Biochemist: The target is the MxaD protein from Haloactinopolyspora alba: MPHAEATATIATDADTLWRVAGDFGSVGAWHPWLTSTSTDGAEPGARRTAIAADGSQQIEQLVHIDPANRYYRYTMESTPLPVADYVAEFRIDPIDGSSCVIRWTADFRATSGQEADAVDTVQSFLAAGVEELRQRHA

The starting minibinder is: MSLLEKLMYLLVKYFPIPKSQMFRANRVLKRRIEEGAEELERQFEEAEKDPEKRERLKRFFEEAIREDEERERR

Structural biologist: All structures and binding effects here are computed estimates that only experiments could confirm.

Biochemist: Take the binder variant with L4F, K19R and M22L. Does binding drop?

Structural biologist: Yes, predicted binding drops sharply, so the starting design remains the parent. Binder positions 4 and 22 still touch target D120 and W33, respectively. R19 trades packing against target A52 for hydrogen bonds to D54 and Q58, while binder V12 and F23 lose some nonpolar contacts. No single substitution can be blamed.

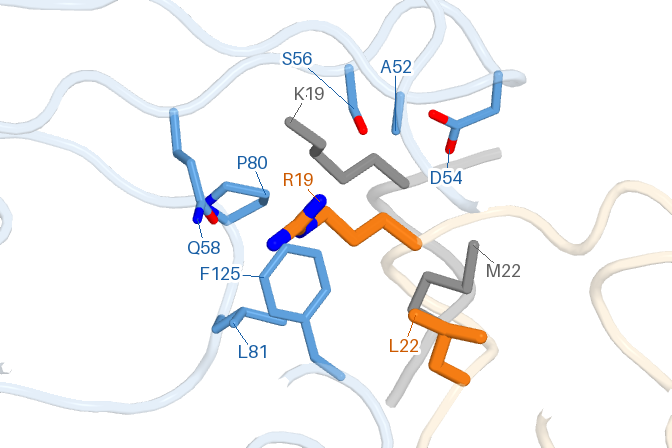
K19R and M22L near target A52, D54, Q58 and P80, with old side chains gray, new ones orange and target residues blue. Here and below, any dashes link polar atoms that lie close in one sampled model; only those that persist from model to model count as bonds in the text.

Biochemist: If K19E were made, would the binder lose grip?

Structural biologist: No, its predicted grip stays about the same, and the parent is kept. Lysine, on the binder's second helix, lies against target A52, Q58 and P80. Glutamate keeps A52 and P80, reaches S56 and makes a backbone hydrogen bond with D54. Tolerance of charge reversal suggests the positive charge contributes little.

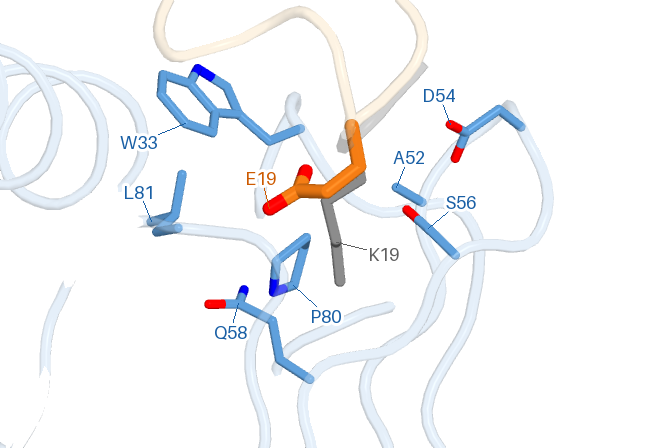
K19E among target A52, D54, S56, Q58 and P80.

Biochemist: Is the variant with V12A and F23V predicted to be the better binder?

Structural biologist: Yes, predicted better, and it becomes the parent. A12 retains valine's contacts with target P32 and W33. V23 keeps target P82 and T121 but gives up D117 and A118. Binder I17 now reaches target W33, and binder M22 reaches T121 and S124. Smaller side chains may let their neighbors settle closer, though neither substitution is tested alone.

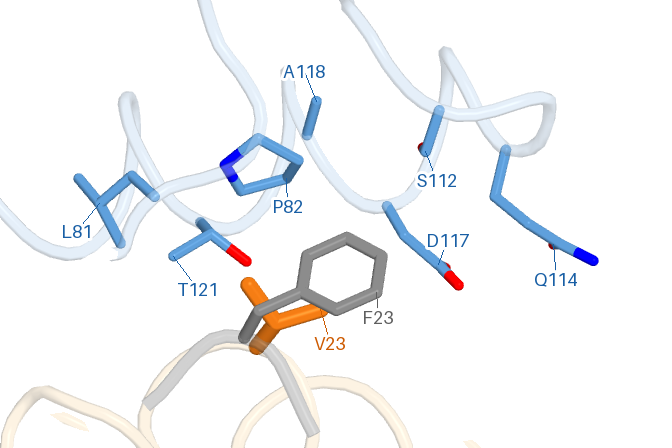
F23V beside target P82, D117, A118 and T121.

Biochemist: Describe how the variant with K19E, M22R and V23K binds compared with that parent.

Structural biologist: It is predicted to bind far more weakly, and it cannot be placed reliably on the target. In the parent, M22 rests against target W33, T121, S124 and F125, and V23 against P82 and T121. Burying charges on this largely nonpolar surface is probably costly, but the individual effects are unknown.

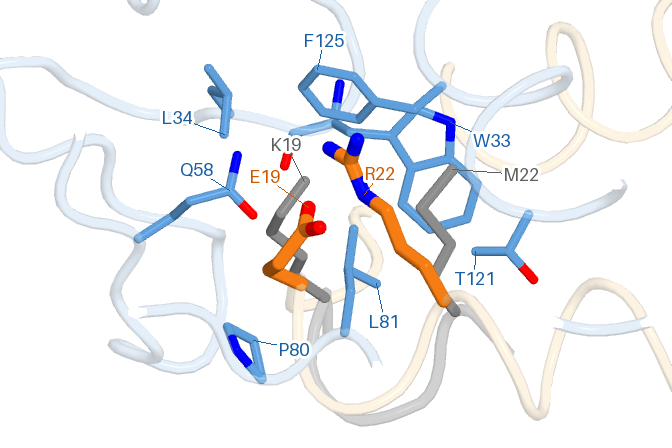
K19E and M22R laid onto the parent's pose, near target W33, Q58, T121 and F125.

Biochemist: Would K19L bind better or worse than the parent?

Structural biologist: Far better, by prediction, and it is carried forward. The parent's lysine touches target A52, Q58 and F125. Leucine nestles among A52, S56, Q57, Q58 and P80, with a backbone hydrogen bond to S56. Even polar residues offer carbon surfaces, and leucine can presumably cover them without the cost of stripping water from a charge.

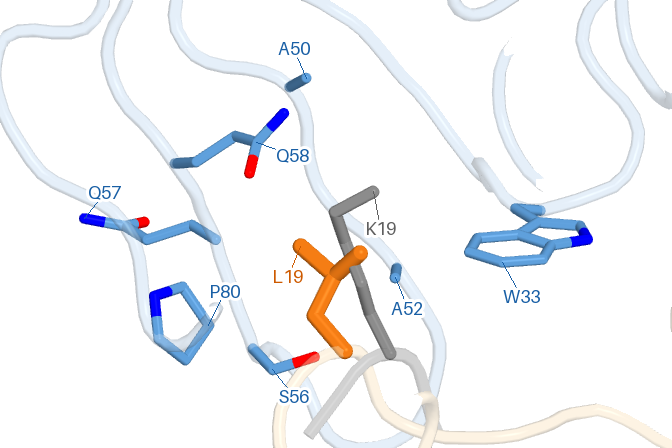
K19L among target A52, S56, Q57, Q58 and P80.

Biochemist: Judge L19F with V23W. Does binding drop?

Structural biologist: Yes, it drops in the prediction. F19 keeps leucine's partners and adds target L34, A50 and I51, while W23 holds target P82 but loses T121. Binder E5 also stops packing against target Q123. The bulky rings together may disturb how the helices sit, so touching more residues need not help.

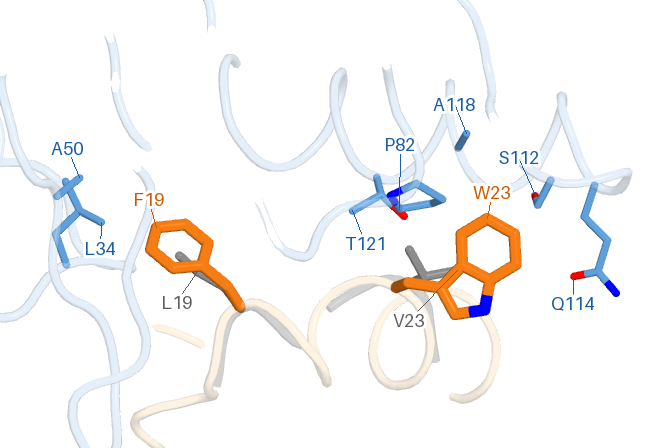
L19F and V23W near target L34, A50, P82 and T121.

Biochemist: Would E5I loosen the binder's grip?

Structural biologist: Yes, the modelled grip loosens. E5, on the binder's first helix, hydrogen-bonds to target Q123 and lies against both Q123 and A127. Isoleucine retains only A127. Its side chain cannot form a hydrogen bond, so losing the link to Q123 is a likely cause.

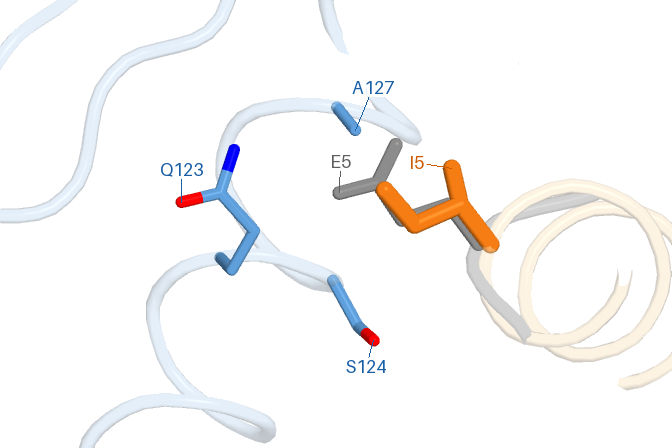
E5I beside target Q123, S124 and A127.

Biochemist: Is the variant with Y9N and P18R predicted to bind better?

Structural biologist: No, predicted worse. Binder Y9 spans target P32, A128, E131 and E132, hydrogen-bonding to E132. Asparagine keeps only A128 and forms a hydrogen bond to target W33. In the binder's loop, R18 retains proline's contact with target D54 but loses A53. Removing the broad ring may hurt, as may freeing the loop from proline's constraint.

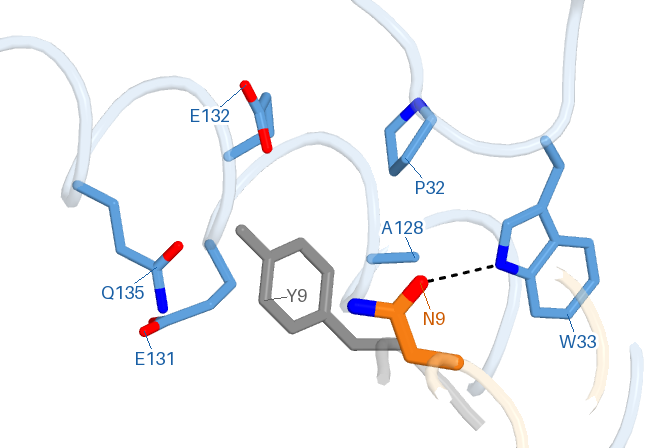
Y9N among target P32, W33, A128, E131 and E132.

Biochemist: How does S20E compare with the parent?

Structural biologist: It is expected to bind much as the parent does, and is not adopted. Serine, on the binder's second helix, only grazes target P80, whereas glutamate rests against it. The position seems peripheral enough that this contact adds little.

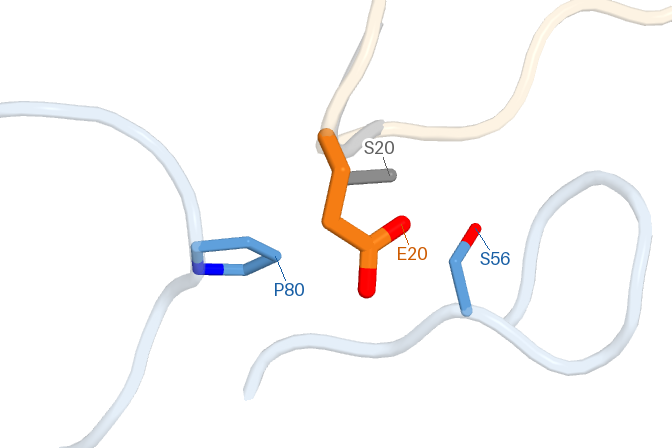
S20E near target S56 and P80.

Biochemist: Would V23A with R27L bind better or worse?

Structural biologist: Neither; predicted binding is about the same, so the parent stays. A23 keeps target P82 but loses T121. Binder R27 forms a salt bridge with target D117, which leucine hardly reaches. That bridge may be worth little, as is common where water competes for the charges.

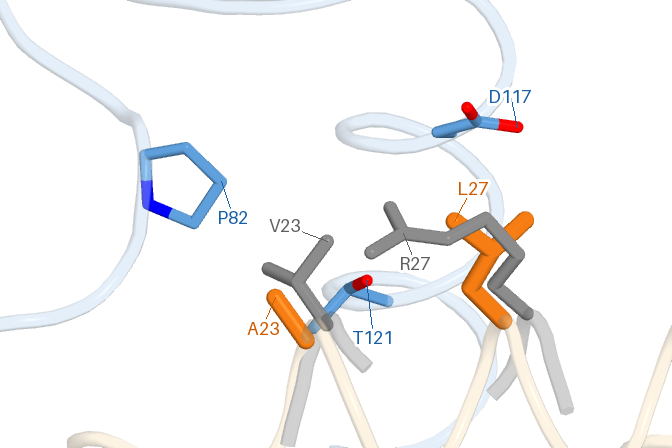
V23A and R27L beside target P82, D117 and T121.

Biochemist: Consider L19P. Does binding fall?

Structural biologist: Yes, computed binding falls steeply. Of leucine's target partners only A52 remains, and the backbone hydrogen bond with S56 disappears. Proline has little reach, lacks an amide hydrogen and restricts the backbone, any of which could spoil the fit.

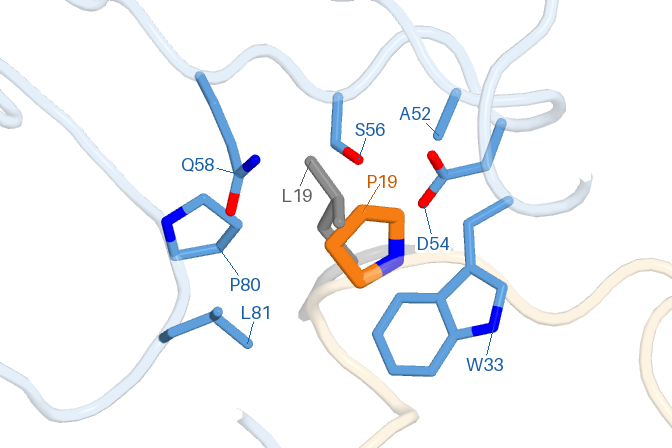
L19P near target A52, S56, Q58 and P80.

Biochemist: If L19E were made, would it lose grip?

Structural biologist: Yes, its predicted grip loosens greatly. Glutamate makes hydrogen bonds with target Q58 and, through backbone, D54, but loses leucine's packing against A52, S56 and Q57. Those bonds apparently cannot replace a nonpolar fit. This agrees with glutamate merely matching lysine earlier.

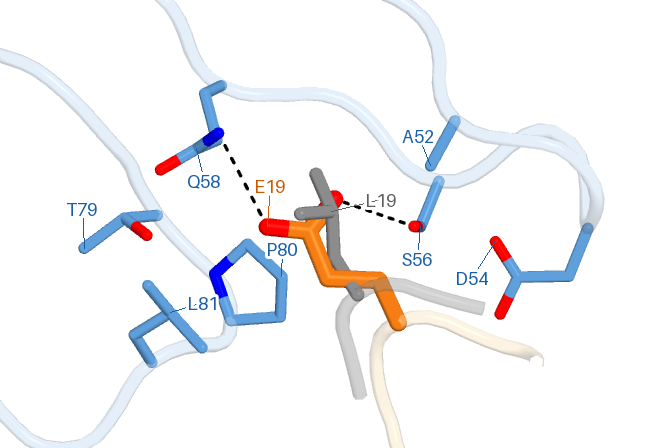
L19E among target A52, D54, S56, Q58 and P80.

Biochemist: Is the variant with I17E, R24H and G36N predicted to be the better binder?

Structural biologist: Yes, predicted better, and all three substitutions enter the parent. In the binder's loop, I17 only brushes target A52 and A53, whereas E17 lies against W33. Binder positions 24 and 36 have no lasting target contact before or after. Binder L11 gains target W33, L19 gains target F125, and N26 hydrogen-bonds to the backbone of target D120, though L19 and V23 lose some other packing. A closer fit around W33 is plausible, but the credit belongs to the set.

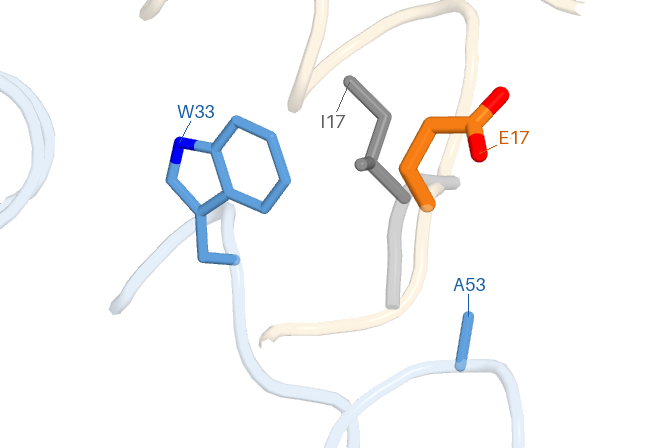
I17E beside target W33 and A53.

Biochemist: Describe how A12Q binds relative to this parent.

Structural biologist: More weakly, the prediction says. Alanine, on the binder's first helix, fits against target P32 and W33, while glutamine keeps only W33. Binder L11 and E17 both lose W33, and L19 loses target F125. The longer, polar side chain may crowd its neighbors away.

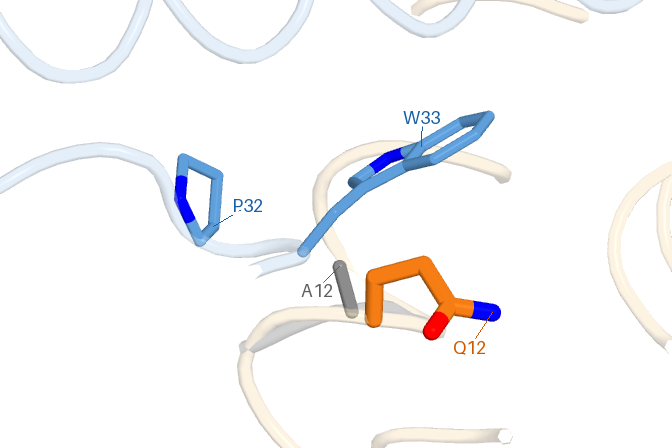
A12Q beside target P32 and W33.

Biochemist: Would E5M with L19F bind better or worse?

Structural biologist: Far worse by prediction, with no trustworthy bound arrangement from which to read contacts. Methionine cannot reproduce the hydrogen bond from E5 to target Q123, and phenylalanine may be too bulky for leucine's place among target L34, A52, P80 and F125. Both ideas fit earlier variants, but neither is isolated here.

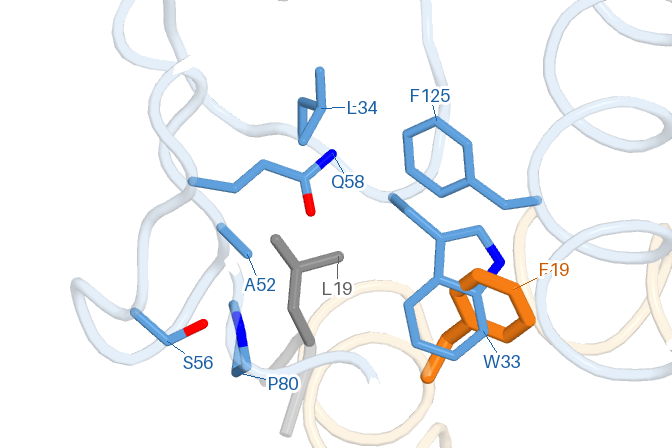
L19F laid onto the parent's pose, among target L34, A52, Q58, P80 and F125.

Biochemist: Judge L11V. Does binding drop?

Structural biologist: No, predicted binding holds steady, and the parent keeps leucine. Either side chain reaches target W33 from the binder's first helix, so a smaller nonpolar group seems sufficient. Binder N26 loses its hydrogen bond to the backbone of target D120 at no evident cost.

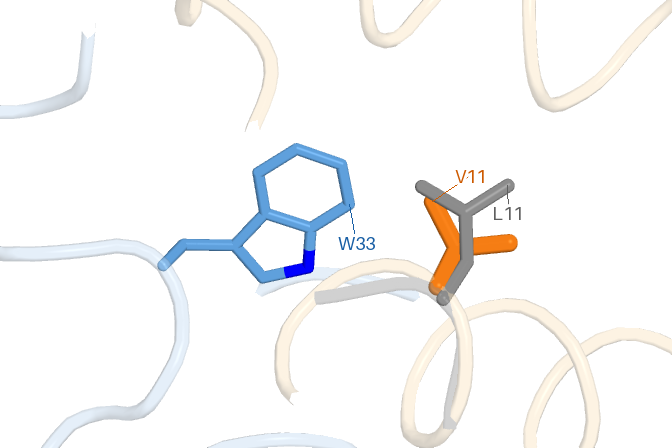
L11V beside target W33.

Biochemist: Would a variant with M1Q and E17D lose grip?

Structural biologist: Yes, the computed grip is much looser. Binder M1 touches target E131, while glutamine finds no stable partner. D17 still meets target W33 despite being shorter, and binder E5 loses its packing against target Q123. These modest changes do not readily explain so large an effect.

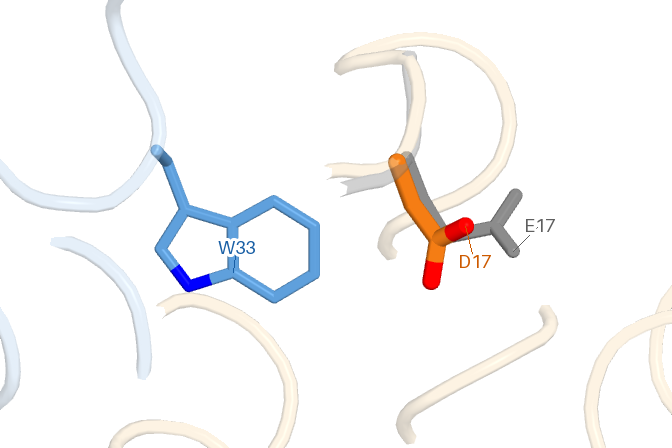
E17D beside target W33.

Biochemist: Is the variant with E5D, Y9H and V23I predicted to bind better?

Structural biologist: No, predicted worse. D5 keeps target A127 but hydrogen-bonds to S124 instead of Q123. H9 preserves tyrosine's contacts except target Q135, and I23 adds target P82 to valine's contact with D117. Losing Q123 echoes E5I and may contribute, although the other substitutions could too.

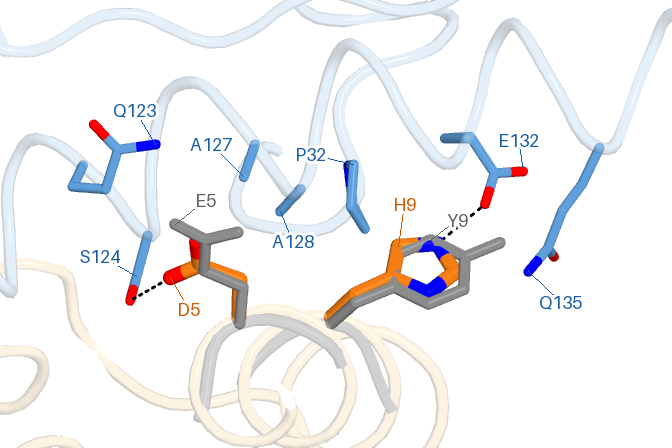
Y9H and E5D near target P32, Q123, S124, E132 and Q135.

Biochemist: How does L19R bind compared with the parent?

Structural biologist: Far more weakly, according to the prediction. Leucine is surrounded by target L34, A52, Q57, Q58, P80 and F125, with a backbone hydrogen bond to S56. Arginine gives all that up and just skims D54, while binder P18 and M22 lose target D54 and L81, respectively. Its long, charged side chain probably prefers water to this pocket.

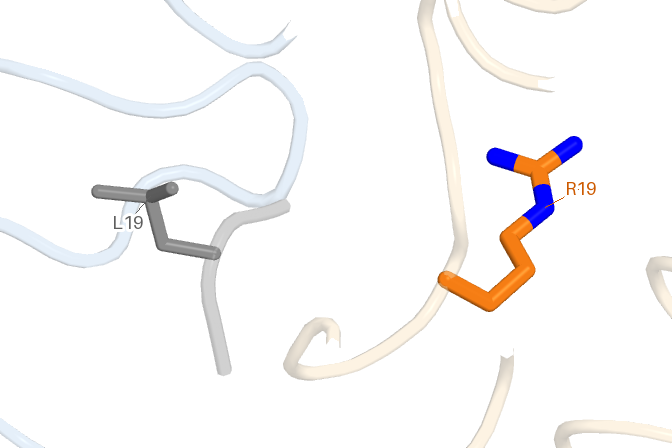
L19R with the parent laid onto the variant's pose and no target residues drawn.

Biochemist: Which design comes out best overall?

Structural biologist: The one carrying V12A, I17E, K19L, F23V, R24H and G36N. It is predicted to bind far better than the start, with a confidently modelled interface. Its sequence is: MSLLEKLMYLLAKYFPEPLSQMVHANRVLKRRIEENAEELERQFEEAEKDPEKRERLKRFFEEAIREDEERERR

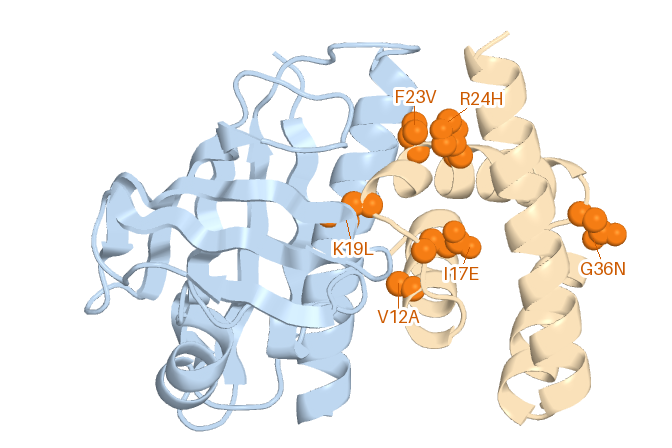
The whole final complex, with the target pale blue, the binder pale orange and side chains that differ from the start as orange spheres.

Biochemist: What does this target want from a binder?

Structural biologist: The predictions most clearly favor leucine at binder position 19, a medium-sized nonpolar side chain for the pocket around target L34, A52, Q58, P80 and F125. Nearby, target W33 is covered by binder M8, L11, A12, E17 and M22. Small alanine suits position 12, and position 11 accepts leucine or valine. Glutamate at 17 and methionine at 22 also appear favored, though that evidence comes from combined substitutions.

Along the target's helix, the predictions favor glutamate at binder position 5, hydrogen-bonding to Q123, and probably tyrosine at 9, reaching E132. A small nonpolar residue serves at binder position 23. Binder K13, N26 and K30 supply polar links to target E132, S124, D120 and D117, but their importance is untested. Binder positions 20 and 27 seem tolerant.

They argue against a charge or proline at binder position 19, glutamine at 12, and giving up the hydrogen bond to target Q123. More tentatively, because the substitutions come in groups, they disfavor large rings at 19 and 23 together, positive charges at 22 and 23, and pairing M1Q with E17D.